The target was a DUF5082 domain-containing protein from Bacillaceae, possibly a single domain of it.

Target sequence: MDYYALLSGLIGTIIGGLITWLNTRYSLNKQFKLQAQREELKELKDERIALNSVKKEINHNLIQLGATKKIMDVEKMEYINYKASNQNNNLKMDKWNKHSDIIESMDDFPLTTLQALYVNLSFEISNQMTDKKRTIKGIDQCLKASKDIEEYLKVYHPRQ

Starting minibinder sequence: VSLREEFREFLEKVLEDYKEEFKKYDIEFTEEDMEDFFRIYGNIFISLMYQRLKSSSGGDSEEPERKRQKMERWRDELMEEFLRLFRRR

The two are predicted to dock like this:
Amino acid sequence: MDYYALLSGLIGTIIGGLITWLNTRYSLNKQFKLQAQREELKELKDERIALNSVKKEINHNLIQLGATKKIMDVEKMEYINYKASNQNNNLKMDKWNKHSDIIESMDDFPLTTLQALYVNLSFEISNQMTDKKRTIKGIDQCLKASKDIEEYLKVYHPRQ
Amino acid sequence: VSLREEFREFLEKVLEDYKEEFKKYDIEFTEEDMEDFFRIYGNIFISLMYQRLKSSSGGDSEEPERKRQKMERWRDELMEEFLRLFRRR
């Protein structure tokens, strides 16, 4: 048995083991960074889904509030009782109720108008009545809240 | 001017107001918004016309219900027409 061949094999094994260990540490660190990036992208995707879903609901509620205002204008009413008038109250809160935890957790989203809107819609749905002043305020809140979502989503796109 | 044309003109005028308001606020007006518009505003027009027809007929005629069903068909036909035009943009 050649001493130089045996010694060269031992040194190669030690060096190979060190290289393998260093490559393993590098690969694991890279995997952790990639996983963190995937989790951030999933969170951003979930926020986008929540905002788009609530925006669609806001647009629906805007159309309904506009229709309610039109009825009060044509019939010269200062208030409307949906149950007594046999009118439809098609206001919805399902998407807000589903997604509000995600949206309210966002650090840089302007929540004030959106939260105030759904508080007002909750009262209208519960009471089954409204007046012209509340309806006009709700229309303005829907327009501003929908604009706030659109503007946020525009800024959000450049991070991709 | 026929009732169908009055219905169409009502929906067109209000729809243009909504499109202008959405554009003013830089809000996208979608196909789902179009469907909501036709159902909500279409049903308002139909309900008002039905109550008017029912009151003048004394409530024992089938004419108000026949007209209501006709207007519901017009609402759906107009909605499909406007969606087709919207999709070509």

Every structure and binding effect described here was a computational prediction, not a measurement.

The first candidate made the edit Y25->K in the binder's first helix, where the tyrosine rested against target L143. The edit was predicted to impair binding, so the starting design remained the running best. Lysine still reached L143, but binder Y41 lost its contact with target K70. A charged side chain may have been a poorer neighbor for the leucine.

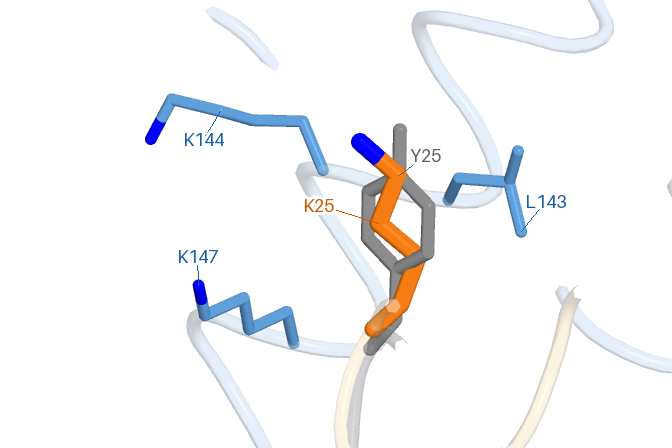
Y25->K near target L143, K144 and K147, with the old side chain in gray, the new one in orange and the target's residues in blue. The close-ups each come from a single predicted structure, whose polar contacts are dashed; the text follows the consensus of the predictions, so the two can differ.

D33->N/I40->V altered two positions in the binder's second helix. D33 had hydrogen-bonded to target N59, while I40 lay against target I63 and Q64. The pair was predicted to be strongly deleterious and was dropped. No reliable binding mode emerged, and the loss of a charge could not be separated from the shortening of a hydrophobic side chain.

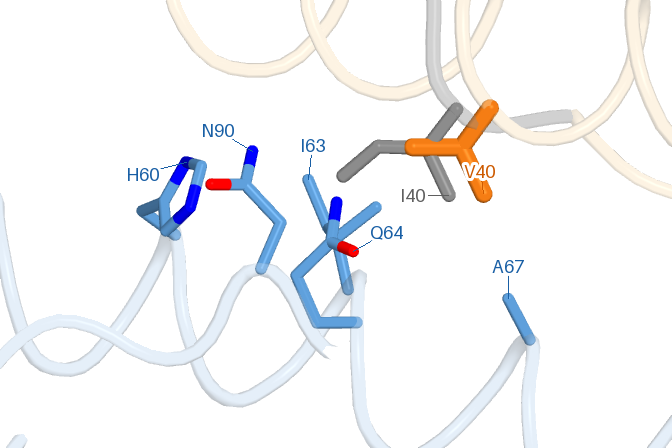
I40->V with target H60, I63, Q64, A67 and N90.

E32->R reversed the charge of a second-helix residue that only grazed target K56. Binding was predicted to suffer, leaving the starting design in place. Arginine stayed at the margin of K56, and the neighboring binder D33 lost its hydrogen bond and its packing with target N59. Positive charge facing the lysine may have unsettled this stretch of helix.

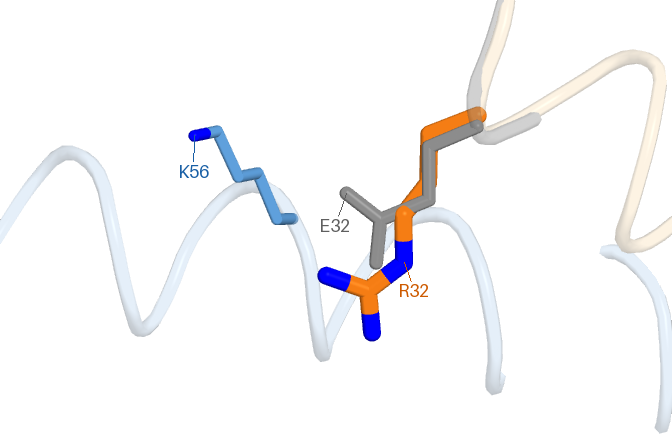
E32->R beside target K56.

Also in the second helix, R39->D replaced an arginine that had no consistent contact with the target. This candidate was predicted to be beneficial and became the running best. The aspartate did not engage the target either, but binder E32 gained a salt bridge to target K56, and binder F10 took over from Y41 in contacting target K70. The effect was probably indirect, perhaps because a more negative helix suited a target face bearing several lysines.

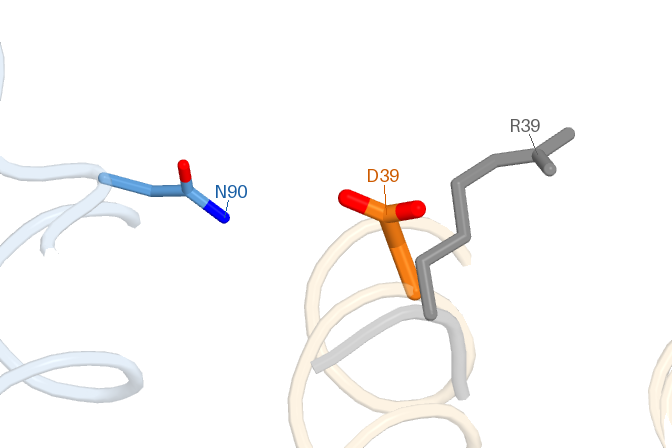
R39->D near target N90.

In the loop between the binder's first two helices, I27 nestled against target L143, S146 and K147. The edit I27->N was predicted to impair binding severely and was not kept. The complex could no longer be modelled with confidence. Asparagine is close to isoleucine in size but polar, which suggested that the site needed a nonpolar occupant.

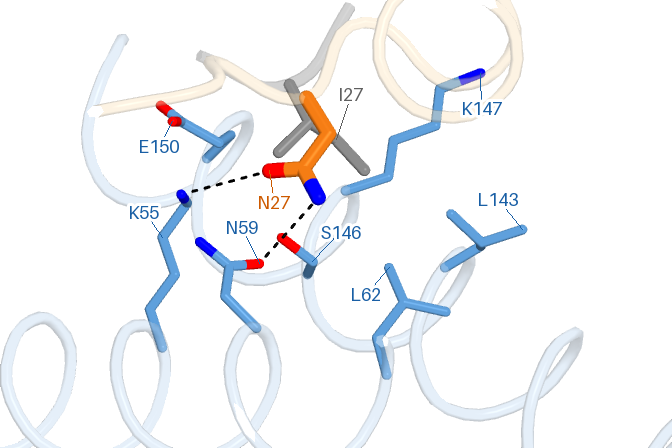
I27->N among target N59, L62, L143, S146, K147 and E150.

Y25->M exchanged the binder's aromatic ring beside target L143 for a flexible, nonpolar chain. The prediction was strongly deleterious, and the running best stood. No dependable pose was found. Methionine would ordinarily suit a leucine, so hydrophobicity alone evidently did not account for this position's preferences.

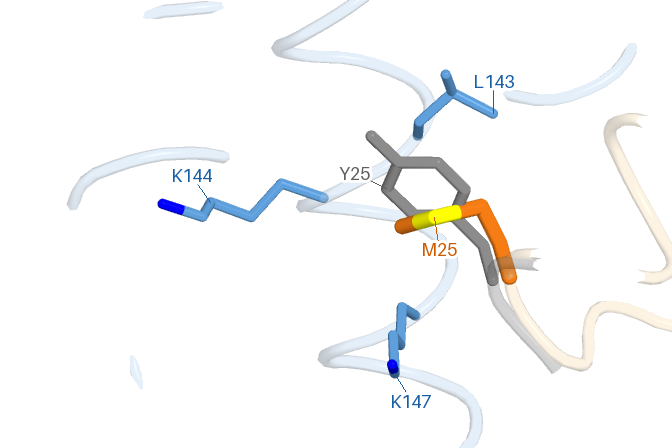
Y25->M beside target L143, K144 and K147.

With I27->T, the loop residue touching target L143, S146 and K147 kept its beta-branching but became smaller and gained a hydroxyl. A large loss of binding was predicted, and the candidate was set aside. Its placement on the target was uncertain, suggesting that branching could not make up for lost nonpolar surface.

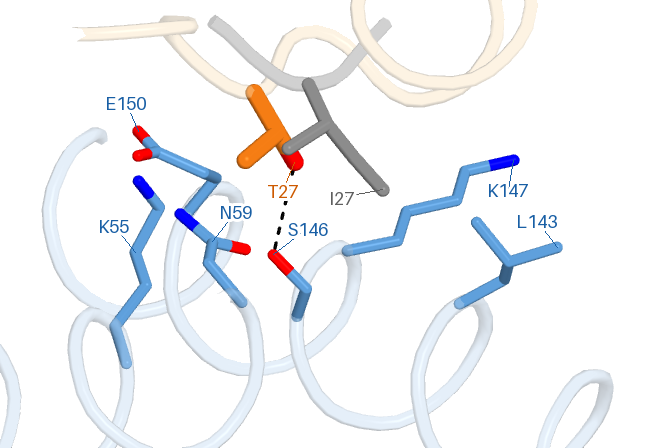
I27->T with target N59, L143, S146, K147 and E150.

E21->R/E32->K turned two binder glutamates positive. E21, in the first helix, had leaned on target L143, and E32 formed the salt bridge with target K56. Together they were predicted to be highly deleterious, and neither was retained. The model offered no trustworthy complex. Repulsion from K56 would fit the earlier result with E32->R, although E21->R could have contributed too.

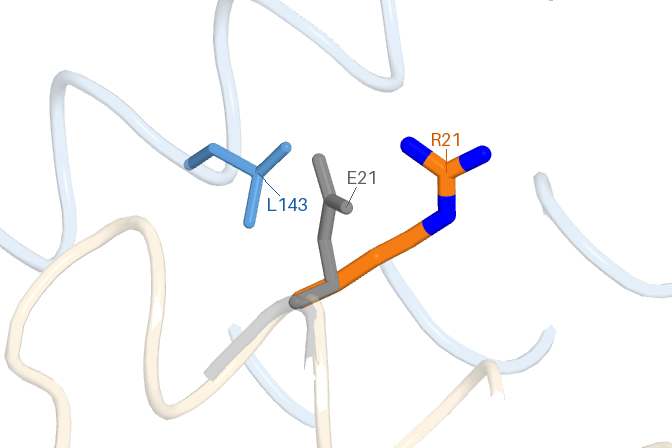
E21->R near target L143, with the variant laid onto the earlier design's pose.

I27->Q put a longer, amide-tipped side chain where the loop isoleucine met target L143, S146 and K147. It was predicted to impair binding greatly and was discarded, having yielded no well-defined pose. Like asparagine and threonine, glutamine probably brought a polar group into a spot that offered little compensation for burying it.

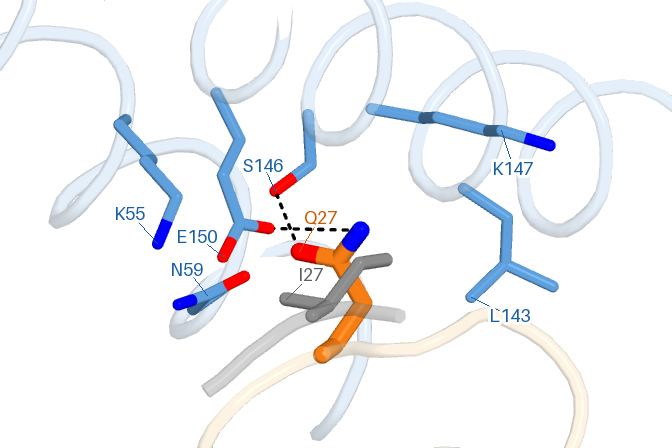
I27->Q with target N59, L143, S146, K147 and E150.

F37->I changed a phenylalanine in the binder's second helix that only brushed target I63. This edit was predicted to improve binding substantially, and it joined R39->D in the running best. The isoleucine made firm contact with I63, alongside binder Y18, I40 and Y41. A compact, branched side chain apparently fitted this hydrophobic cluster better than a bulky flat ring.

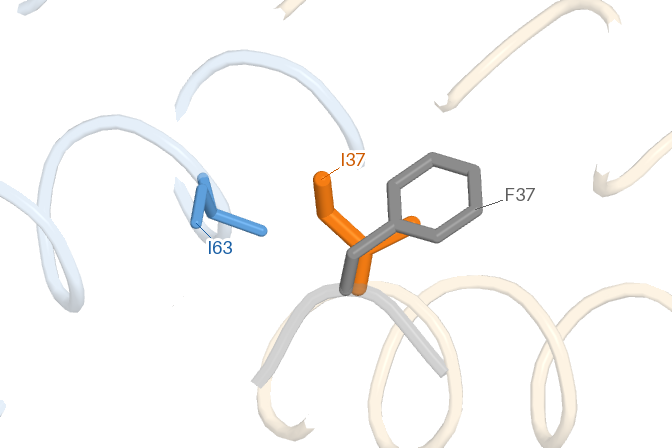
F37->I against target I63.

The candidate E21->G/I27->F removed one binder side chain and enlarged another. E21 touched target L143, and I27 now sat against target L143, S146 and E150. The combination was predicted to be deleterious and went no further. Glycine lost the L143 contact, while phenylalanine kept all of the isoleucine's partners and added target K147. However, the backbone of binder E28 no longer hydrogen-bonded to target E150. The ring may have displaced the loop, or glycine may have weakened the first helix.

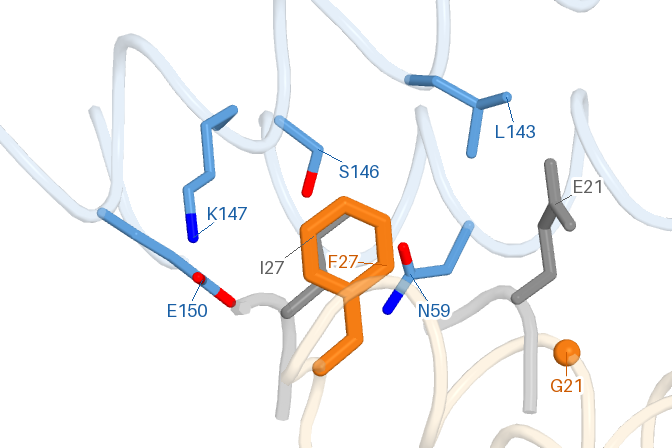
E21->G/I27->F with target N59, L143, S146, K147 and E150.

D26->E lengthened the acidic loop residue that formed a salt bridge with target K154. The change was predicted to be neutral and was not adopted. The glutamate gave up the bridge and lay near the like charge of target E151. Since this carried no evident cost, the bridge probably contributed little.

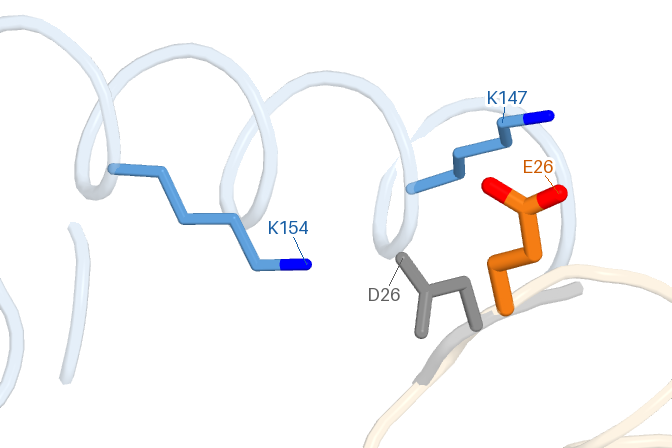
D26->E near target K147 and K154.

Y25->N placed a small polar residue where the binder's tyrosine met target L143. Predicted binding was essentially unchanged, and the tyrosine stayed. Asparagine still touched L143, although binder D26 lost its bridge to target K154. The ring thus seemed dispensable in this design. The contacts did not explain why asparagine was tolerated when lysine and methionine were not, though both had been tried on earlier designs.

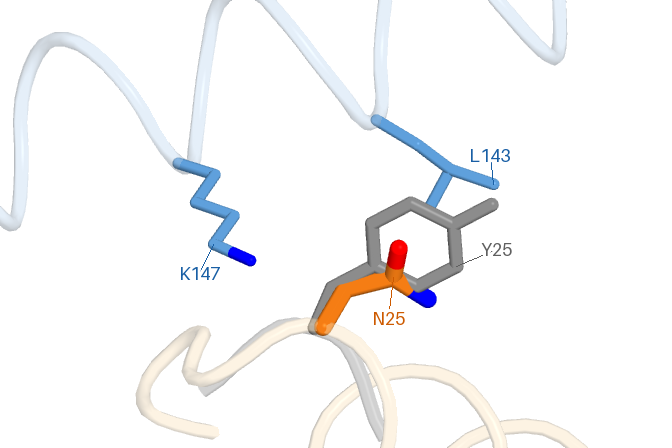
Y25->N beside target L143 and K147.

I27->V trimmed one carbon from the loop residue lying against target L143, S146 and E150. Even this conservative edit was predicted to impair binding, so isoleucine was retained. Valine touched target S146, K147 and E150 but no longer reached L143. Taken with the polar replacements, this suggested that the position needed both nonpolar character and enough length to meet the leucine.

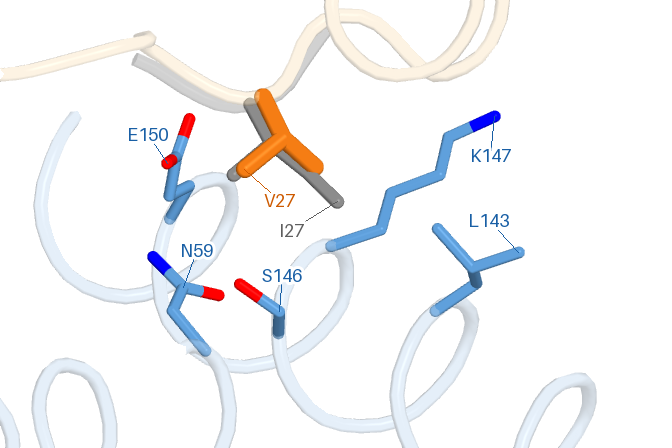
I27->V with target N59, L143, S146, K147 and E150.

F22->E/D36->E edited both interface helices. Binder F22 covered target N59 and L62, while binder D36 hydrogen-bonded to target H60 and lay against H60 and I63. The candidate was predicted to be deleterious and was passed over. E36 kept those contacts and added a hydrogen bond to target Q64, but E22 disengaged. Binder F29 moved against N59 and L62, and binder D33 regained its hydrogen bond to N59, whereas binder I27 and I40 lost target L143 and I63, respectively. Lost hydrophobic packing probably outweighed the new hydrogen bonds, though neither edit was tested alone.

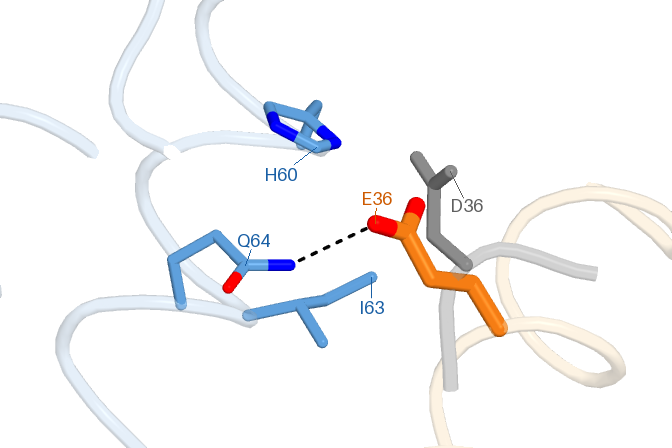
D36->E with target H60, I63 and Q64.

E32->K/D33->M removed adjacent negative charges from the binder's second helix. E32 paired with target K56, and D33 by now only skimmed target N59 and I63. These edits were predicted to impair binding sharply and were rejected. Methionine settled against N59 and I63, but the lysine found no partner. Binder F22 also lost target N59, and binder I44 lost target A67. Every candidate with a positive residue at 32 had fared worse, pointing to the charge near K56, but crowding by methionine was also possible.

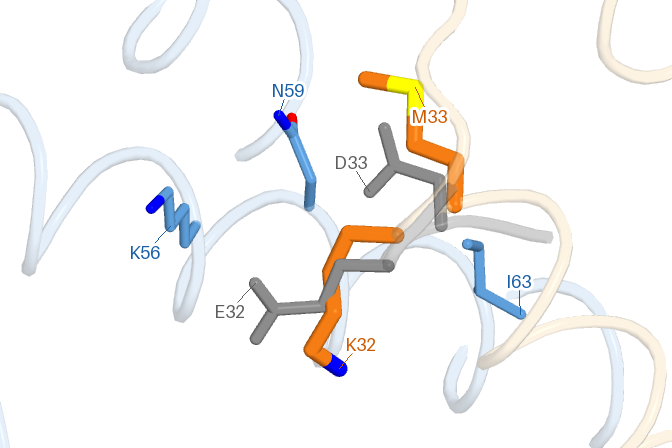
E32->K/D33->M with target K56, N59 and I63.

D26->G/I44->L combined a loop edit with one farther along the second helix. Binder D26 bridged to target K154, and binder I44 rested on target A67 and I71. The pair was predicted to be beneficial, and both edits entered the running best. Glycine made only faint contact with target E150 and K154, while leucine kept I71 and traded A67 for K70. Leucine generally favors a helix more than isoleucine does, and glycine may have eased the loop's turn, but the gain could not be assigned to either.

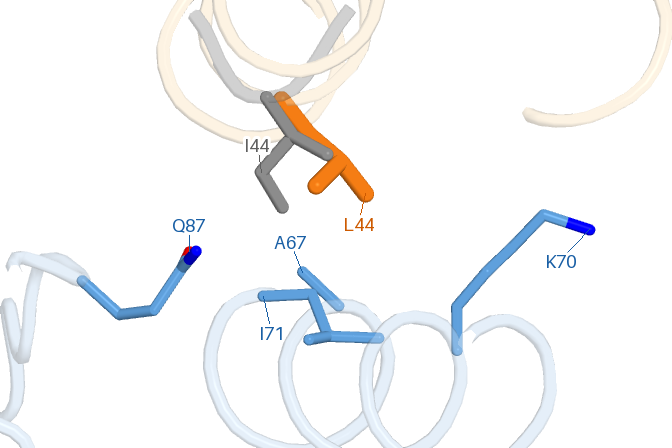
I44->L with target A67, K70, I71 and Q87.

F10->Y/F22->I changed two phenylalanines in the binder's first helix. F10 was in marginal contact with target K70, and F22 lay over target N59 and L62. The result was predicted to be deleterious, and the running best held. Tyrosine remained peripheral to K70, and I22 made only glancing contact with target L62 and L143. Binder Y18 picked up L62, but binder I27 lost target E150 and binder L44 lost K70. As with glutamate, the replacement at 22 seemed unable to fill the ring's space, although it again came with a second edit.

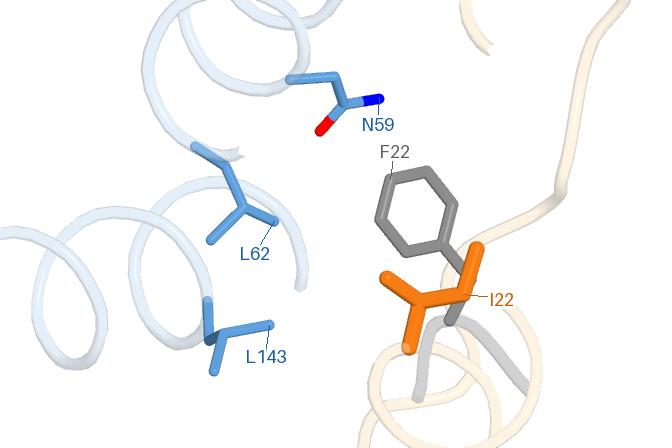
F22->I with target N59, L62 and L143.

The best design overall carried D26->G/F37->I/R39->D/I44->L. It was predicted to bind much better than the starting design, with a confidently modelled interface.

Final sequence: VSLREEFREFLEKVLEDYKEEFKKYGIEFTEEDMEDIFDIYGNLFISLMYQRLKSSSGGDSEEPERKRQKMERWRDELMEEFLRLFRRR

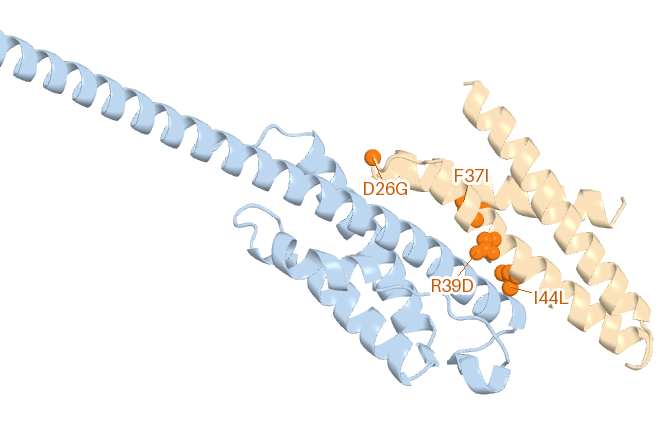
The whole final complex, with the target in pale blue, the binder in pale orange and the side chains that differ from the start as orange spheres.

For this target, the predictions favored hydrophobic coverage of two helical patches. The first centered on target I63, surrounded by binder Y18, I37, I40 and Y41, with isoleucine at 37 giving the largest predicted gain. Binder Y41 also hydrogen-bonded to the backbone of target G66 and A67, and binder L44 extended the patch to target K70 and I71. An aromatic residue at binder position 22 appeared to suit target N59 and L62, though that evidence came only from paired edits.

The second patch, around target L143 and S146, favored isoleucine at binder position 27, supported by E21 and Y25 and by the backbone hydrogen bond from binder E28 to target E150. Polar residues at 27 were strongly disfavored, and even valine was predicted to impair binding. Position 25 tolerated asparagine, while lysine and methionine fared poorly.

Around these patches, the predictions favored an acidic second helix, with binder E32 facing target K56, binder D36 hydrogen-bonded to target H60, and aspartate rather than arginine at binder position 39. They argued against positive charge at 32, while the salt bridge to target K154 appeared expendable.